Target, an HPt domain-containing protein from Treponema pedis: MNEPDMLNKNEAIERLGGDEEIYLELLKTFLDVYKNDEKEAAALKFLLQGSAEKIIEDTEVCENVRKEAHKIKGAAYTVGANLLGHAALAIEAFFKDGNTSFNEESSDRLQSLLKEFSDIYEKTIMEIAKCIS

Starting nanobody, numbered sequentially: QVQLQESGGGLVQAGGSLRLSCAASGSDSDFNTRGWYRQAPGKQREFVAISFDPISVTAGSVKGRFTISRDNAKNTVYLQMNSLEPEDTAVYYCNVFLDGQLYWGQGTQVTVSA

Modelled complex:
């Protein structure tokens, strides 16, 4: 496999004291949580399949999406999935200023961010699965 | 700039317990990835535990005895250390990993007497 941009493994392993076995445990746990844990998979659904128009209509949904983006940003960077972290950061930032004045332009921008996140997420999950197989 | 304050270290008898705390503050008040490391005299710093909600992992040498937990409202991460042994004696450091950067605390001494 030669897809270093999806996972920056060396930096992530160094943060764990150079312990590659702990890193593989982190990758397995990451995959299990975000694909198989019913609660986290349901929360991630808004990021992967959500409609920007529906999300911005409800302030509580907006806050939940921001919180989920923040959580997966941290998890992504921790395992070295920097592209996924950047995509999550962009979604988090869309909501972080507390701006509740949304229009068609901002809805289109959020939809574009969600699509980019979804595309990178799928590639990242595939790379993680390869590393632990 | 990220600021980290560890507390809760001290002297404890073997078999005892301690809870370490690490409060984080700075321009970003929402720190998700938090860790604990330790360094015994004459040894390299070693990994103890990491938490990035909802995931946490502990080093095999302390698994079952140490538990990492967090209070996000206080930007504080904890290390509950049970069944302490003299080999757990070390300076314990917390850290934060934020957007590709590591930030370290100053450390807190834990001493476990026989």
């Amino acid at each position: 496999m030669n897809e270093p941009d999806m996972l920056n493994k060396n930096e992530a392993i160094e943060r764990l004291g150079g312990d590659e076995e702990i890193y593989l445990e982190l990758l397995k746990t990451f995959l299990d949580v975000y694909k198989n844990d019913e609660k986290e998979a349901a929360a991630l659904k808004f990021l992967l399949q959500g409609s920007a128009e529906k999300i911005i209509e409800d302030t509580e949904v907006c806050e939940n999406v921001r919180k989920e983006a923040h959580k997966i940003k941290g998890a992504a960077y921790t395992v070295g999935a920097n592209l996924l972290g950047h995509a999550a950061l962009a979604i988090e930032a869309f909501f972080k200023d507390g701006n509740t004045s949304f229009n068609e332009e901002s809805s289109d921008r959020l939809q574009s961010l969600l699509k980019e996140f979804s595309d990178i997420y799928e590639k990242t999950i595939m790379e993680i699965a390869k590393c632990i197989s | 700039q990220v600021q980290l304050q560890e507390s809760g270290g001290g002297l404890v008898q073997a078999g005892g317990s301690l809870r370490l705390s690490c409060a984080a503050s700075g321009s970003d008040s929402d720190f998700n990835t938090r860790g604990w490391y330790r360094q015994a005299p004459g040894k390299q710093r070693e990994f103890v535990a990491i938490s990035f909600d909802p995931i946490s992992v502990t080093a095999g040498s302390v698994k079952g005895r140490f538990t990492i937990s967090r209070d996000n409202a206080k930007n504080t991460v904890y290390l509950q250390m049970n069944s302490l042994e003299p080999e757990d004696t070390a300076v314990y450091y917390c850290n934060v990993f934020l957007d590709g950067q590591l930030y370290w605390g100053q450390g807190t001494q834990v001493t476990v007497s026989a």

The site was largely helical. The target's Leu16, Leu26, Phe30 and Val33 offered a nonpolar surface to the binder's CDR2, while its Arg15, His70, Lys73, Tyr77 and Thr78 met CDR1 and CDR3. All structures and binding outcomes here were computed, not measured.

## Step 1: P54R

Compared with the starting design, the binder carrying P54R showed a predicted gain in affinity. In CDR2, Pro54 had rested against the target's Val33 and Glu40. Arginine formed salt bridges with the target's Asp37 and Glu40, suggesting that this acidic patch favored a long, positive side chain. The variant became the parent, the best design so far and the base for further swaps.

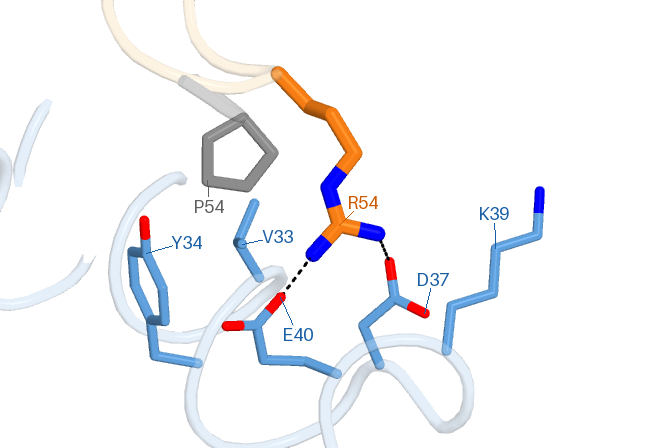
P54R (old side chain gray, new orange) beside the target's Val33, Asp37 and Glu40 (blue). In every panel, a dashed line is a polar contact in that particular model; the description keeps to bonds found in a majority of the models.

## Step 2: D28Y/R54W

D28Y/R54W likely made the binder much looser than the parent. CDR1's Asp28 had paired with the target's Lys96, whereas tyrosine found no lasting partner. Trp54 lay against the target's Val33, Glu40 and Lys71 but gave up arginine's salt bridges. Added bulk apparently could not replace charge pairing.

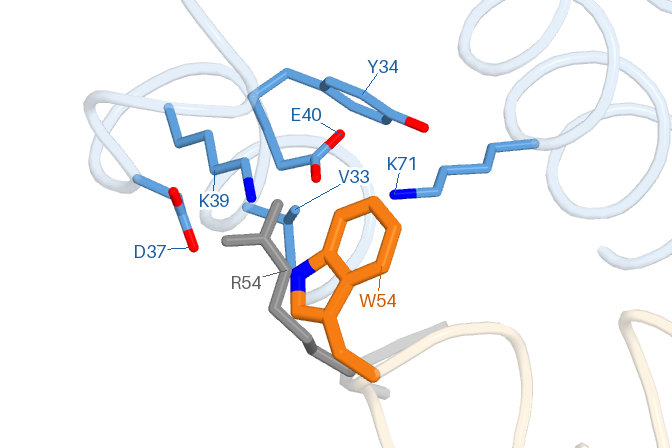
R54W with the target's Val33, Asp37, Glu40 and Lys71.

## Step 3: F31I/R54Y

The F31I/R54Y variant was modelled as a weaker binder than the parent. Isoleucine lost the contacts that CDR1's Phe31 had made with the target's His70 and Lys71. Tyr54 touched only the target's Val33, again sacrificing the salt bridges. Either swap could have contributed.

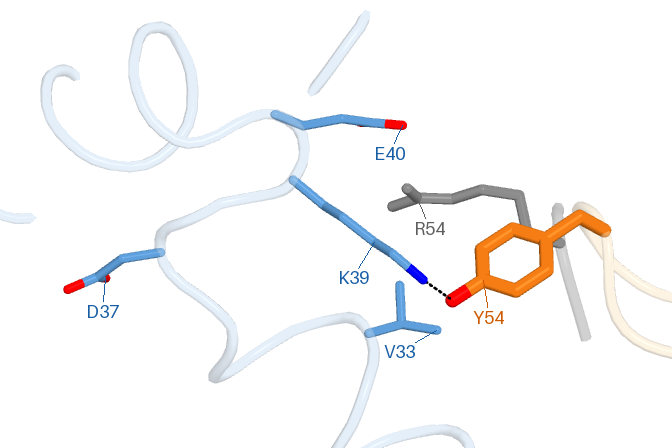
R54Y with the target's Val33, Asp37 and Glu40.

## Step 4: F31L/G100L

F31L/G100L was predicted to enhance affinity over the parent. Leu31 also lost the target's His70 and Lys71, but in CDR3, Leu100 settled against the target's Tyr77, which glycine had only grazed. Covering that ring plausibly supplied the gain, although the swaps were not separated. Both were carried forward.

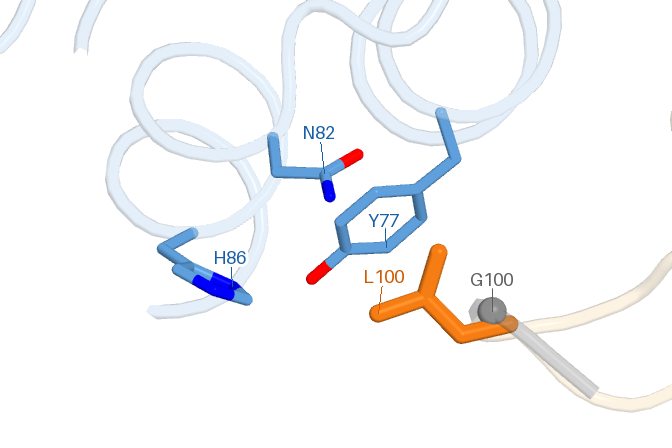
G100L with the target's Tyr77, Asn82 and His86.

## Step 5: T33Q/F97D

In the model, T33Q/F97D seemed strongly unfavorable to binding in the new parent. Gln33, in CDR1, lost threonine's hydrogen bond to the target's Thr78. CDR3's Phe97 had spanned the target's Arg15, Tyr77 and Thr78, while aspartate offered only a salt bridge to Arg15, probably a poor exchange for nonpolar coverage.

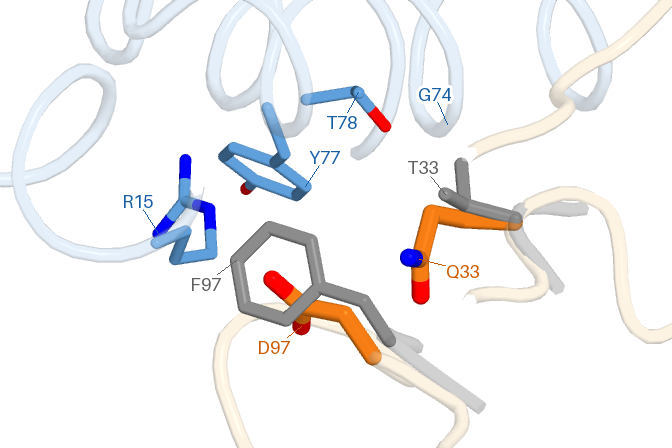
T33Q/F97D with the target's Arg15, Tyr77 and Thr78.

## Step 6: D30T/N32R/I50D/L100I

The binder carrying D30T/N32R/I50D/L100I showed a large predicted loss of affinity relative to the parent. Its Asp30 and Asn32 had met the target's His70, Ile50 the target's Leu16, and Leu100 the target's Tyr77. Now the binder docked differently, with Arg32 pairing with the target's Asp119 and Glu122, and Asp50 with its Lys130. A charge facing Leu16 may have disfavored the original pose, but no single swap could be blamed.

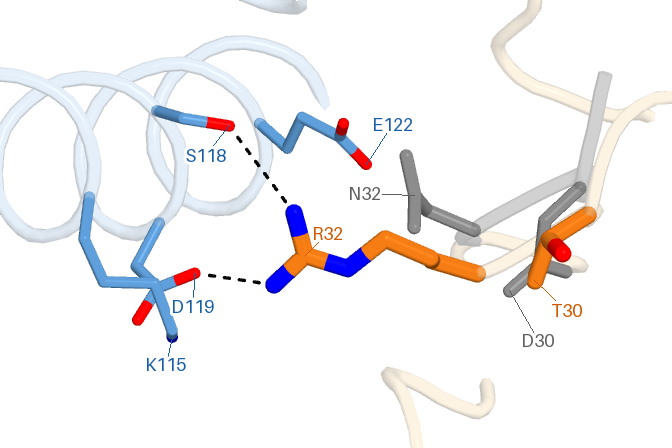
D30T/N32R, with the old binder laid onto the new pose, and the target's Lys115, Ser118, Asp119 and Glu122.

## Step 7: F97S

F97S likely loosened binding relative to the parent. Serine kept none of phenylalanine's contacts with the target's Arg15, Tyr77 and Thr78, and the binder's Ile50 slipped off the target's Leu16. This lone swap suggested that position 97 needed a sizeable nonpolar side chain.

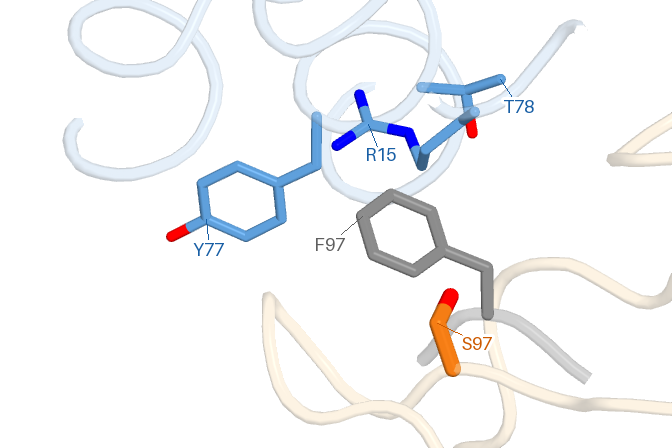
F97S with the target's Arg15, Tyr77 and Thr78.

## Step 8: R54W/D99A

The R54W/D99A variant was computed to bind far more weakly than the parent. In this parent, Arg54 only brushed the target's Val33, and tryptophan made fuller contact there. Alanine, however, removed the salt bridge from CDR3's Asp99 to the target's Lys73. That was a plausible cause, though Trp54 had accompanied a large predicted loss before.

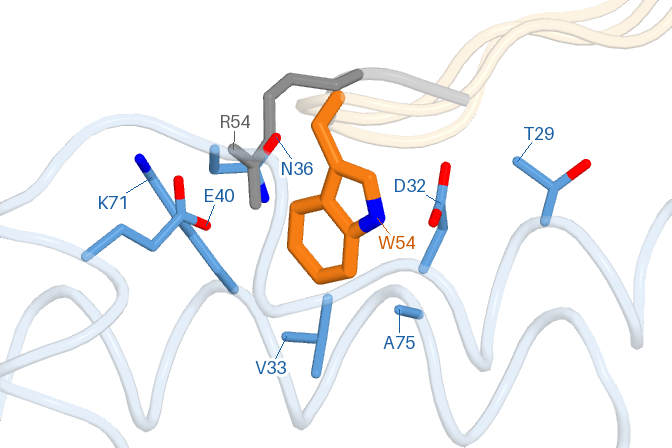
R54W with the target's Val33, Glu40 and Lys71.

## Step 9: T33Q/F97V

T33Q/F97V was predicted to reduce affinity sharply from the parent's level. Gln33 touched the target's Thr78 without threonine's hydrogen bond. Val97, though nonpolar, was apparently too short to reach the surface phenylalanine had covered. The salt bridge from the binder's Lys63 to the target's Glu25 also disappeared.

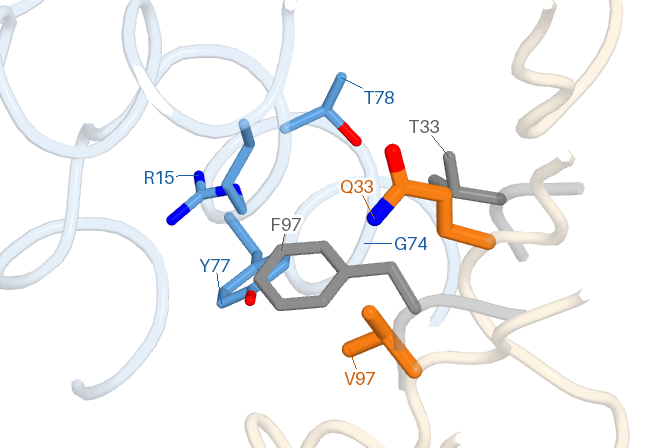
T33Q/F97V with the target's Arg15, Tyr77 and Thr78.

## Step 10: D30S/F52Q/V57A/F97L

Placed in the parent, D30S/F52Q/V57A/F97L seemed roughly inconsequential for predicted binding. Ser30 let go of the target's His70, and Ala57 withdrew from its Ile22, Glu25 and Leu26. In CDR2, Gln52 traded phenylalanine's contact with Leu26 for a hydrogen bond to the target's Ala75 backbone. Leu97 still reached the target's Arg15 and Tyr77. Gains and losses may have cancelled, and the parent stayed.

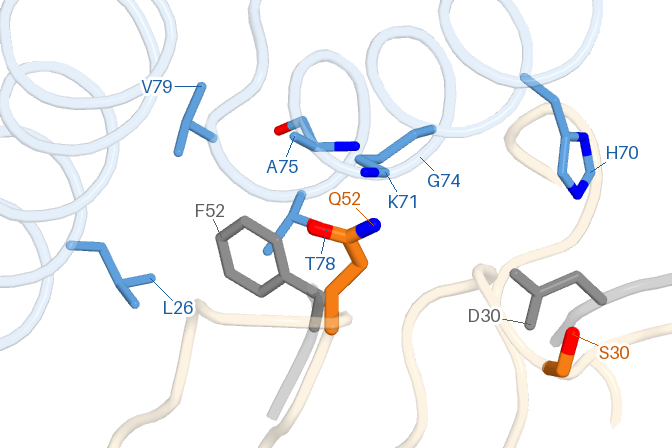
D30S/F52Q with the target's Leu26, His70, Gly74, Ala75 and Thr78.

## Step 11: F52V/D53S/R54F/F97R

Against the parent, the binder carrying F52V/D53S/R54F/F97R showed a steep fall in predicted affinity. Val52 lost the target's Leu26, Ser53 shifted its hydrogen bond from the target's Tyr34 to the Lys71 backbone, and Phe54 gained nonpolar contacts. Arg97 replaced phenylalanine's packing with a positive charge near the target's Arg15, a likely source of repulsion.

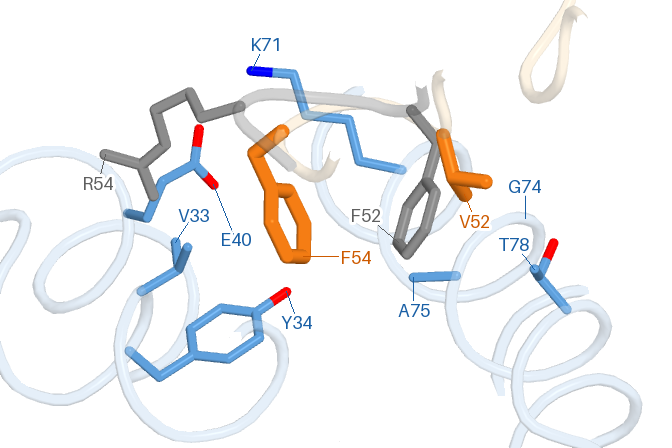
F52V/R54F with the target's Val33, Tyr34, Ala75 and Thr78.

## Step 12: D30S/N32D/I55L/D99E

D30S/N32D/I55L/D99E likely left the binder neither tighter nor looser than the parent. Ser30 and Asp32 both lost the target's His70. CDR2's Leu55 spread further than isoleucine, reaching the target's Leu26, Tyr34, Ala75 and Thr78. Glu99 kept the bridge to the target's Lys73 but approached its like-charged Glu92. None of these swaps was retained.

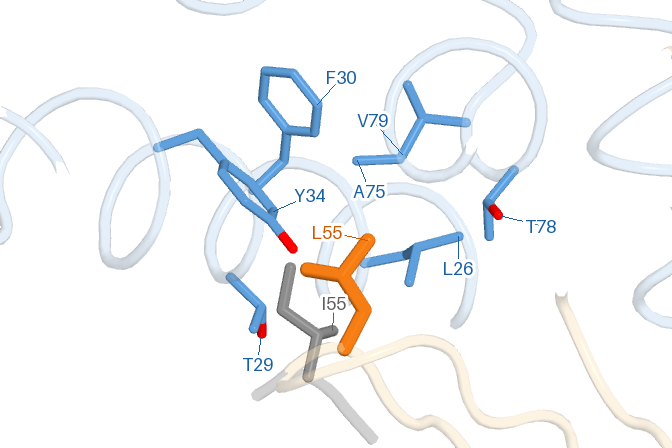
I55L with the target's Leu26, Thr29, Phe30, Tyr34, Ala75 and Thr78.

## Step 13: N32D/T33E/F52Q/F97L

The N32D/T33E/F52Q/F97L variant was modelled as a stronger binder than the parent. Asp32 hydrogen-bonded to the target's His70, where asparagine had simply rested. Glu33 kept threonine's hydrogen bond to the target's Thr78 and added a salt bridge to its Arg15. Gln52 bonded to the target's backbone at Lys71 and Ala75, and Leu97 held its Tyr77.

The other three swaps had appeared in neutral combinations, which pointed toward T33E without isolating it. All four entered the parent.

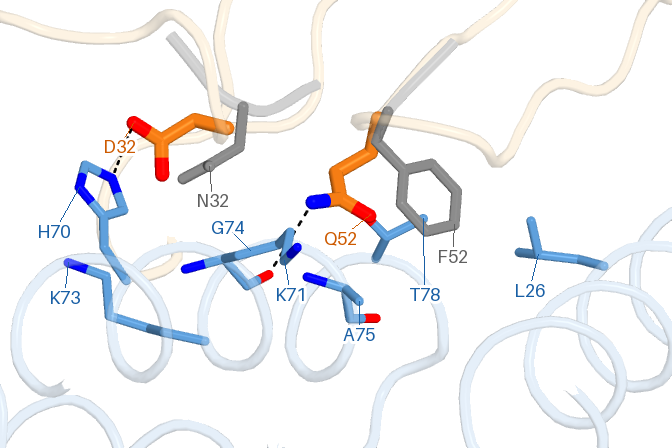
N32D/F52Q with the target's His70, Lys71, Gly74 and Ala75.

## Step 14: D28N/L97P/L100F/L102I

D28N/L97P/L100F/L102I was predicted to reduce affinity relative to this parent. Asn28 lost only a glancing contact, but CDR3 shed more. Pro97 left the target's Tyr77, Phe100 moved from its Tyr77 and Asn82 to His86, and Ile102 left its Arg15. The binder's Asp99 also lost its salt bridge, perhaps because proline reshaped the loop.

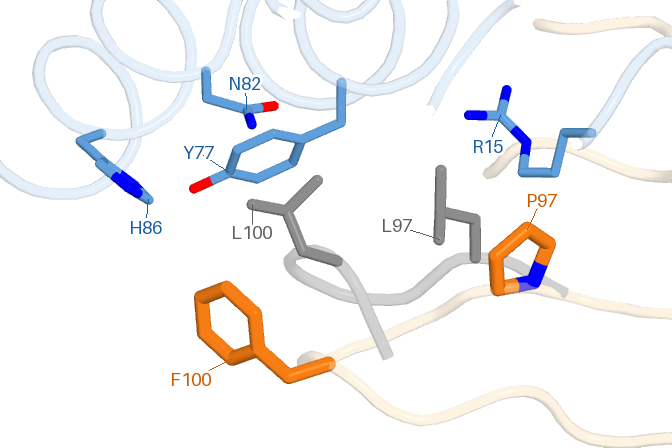
L97P/L100F with the target's Arg15, Tyr77, Asn82 and His86.

## Step 15: D32H/I50Q/D53Y/I55Y

In the parent, D32H/I50Q/D53Y/I55Y seemed unfavorable to predicted binding. His32, Gln50 and Tyr53 kept their predecessors' partners, the target's His70, Leu16 and Lys71. Tyr55 exchanged the target's Phe30 for Leu26, and the binder's Gln52 lost its bond to the Lys71 backbone. Removing two acids near basic residues may have mattered, but the contacts gave no clear explanation.

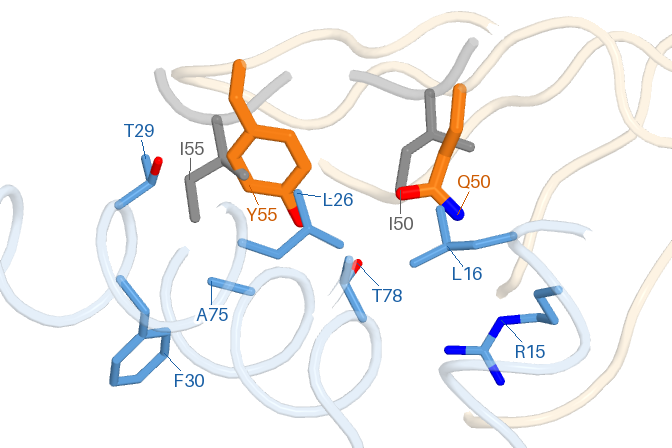
I50Q/I55Y with the target's Leu16, Leu26, Thr29 and Phe30.

## What the target favored

The best design came from step 13. It carried F31L/N32D/T33E/F52Q/P54R/F97L/G100L and was predicted to bind far better than the start, with a confidently modelled interface.

Its sequence: QVQLQESGGGLVQAGGSLRLSCAASGSDSDLDERGWYRQAPGKQREFVAISQDRISVTAGSVKGRFTISRDNAKNTVYLQMNSLEPEDTAVYYCNVLLDLQLYWGQGTQVTVSA

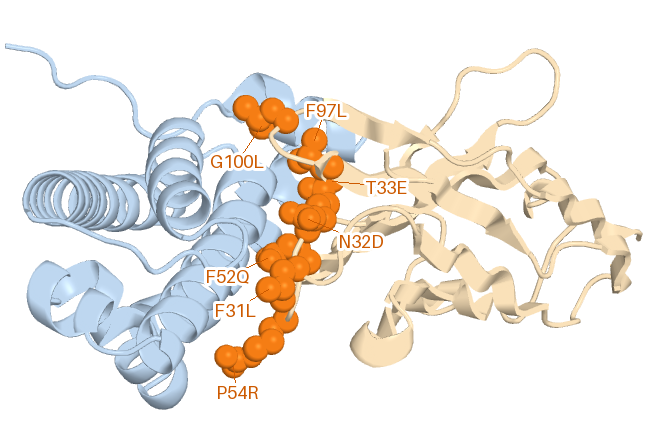
The final complex, with the target pale blue, the binder pale orange and side chains differing from the start as orange spheres.

The predictions favored complementary charges around a nonpolar center: binder Arg54 near the target's Asp37 and Glu40, Glu33 near its Arg15, an acid at 99 for its Lys73, and Lys63 for its Glu25. Binder Asp32 and Gln52 supplied hydrogen bonds to the target's His70 and nearby helix backbone. The target's Tyr77 was best served by phenylalanine or leucine at binder position 97 and leucine at 100, while aliphatic residues at 50, 55 and 57 covered its Leu16, Phe30 and Leu26.

The predictions disfavored small, charged or proline residues at binder position 97, aromatics in place of Arg54, and glutamine at 33. Most of these lessons came from combined swaps, and only P54R and F97S were tested alone.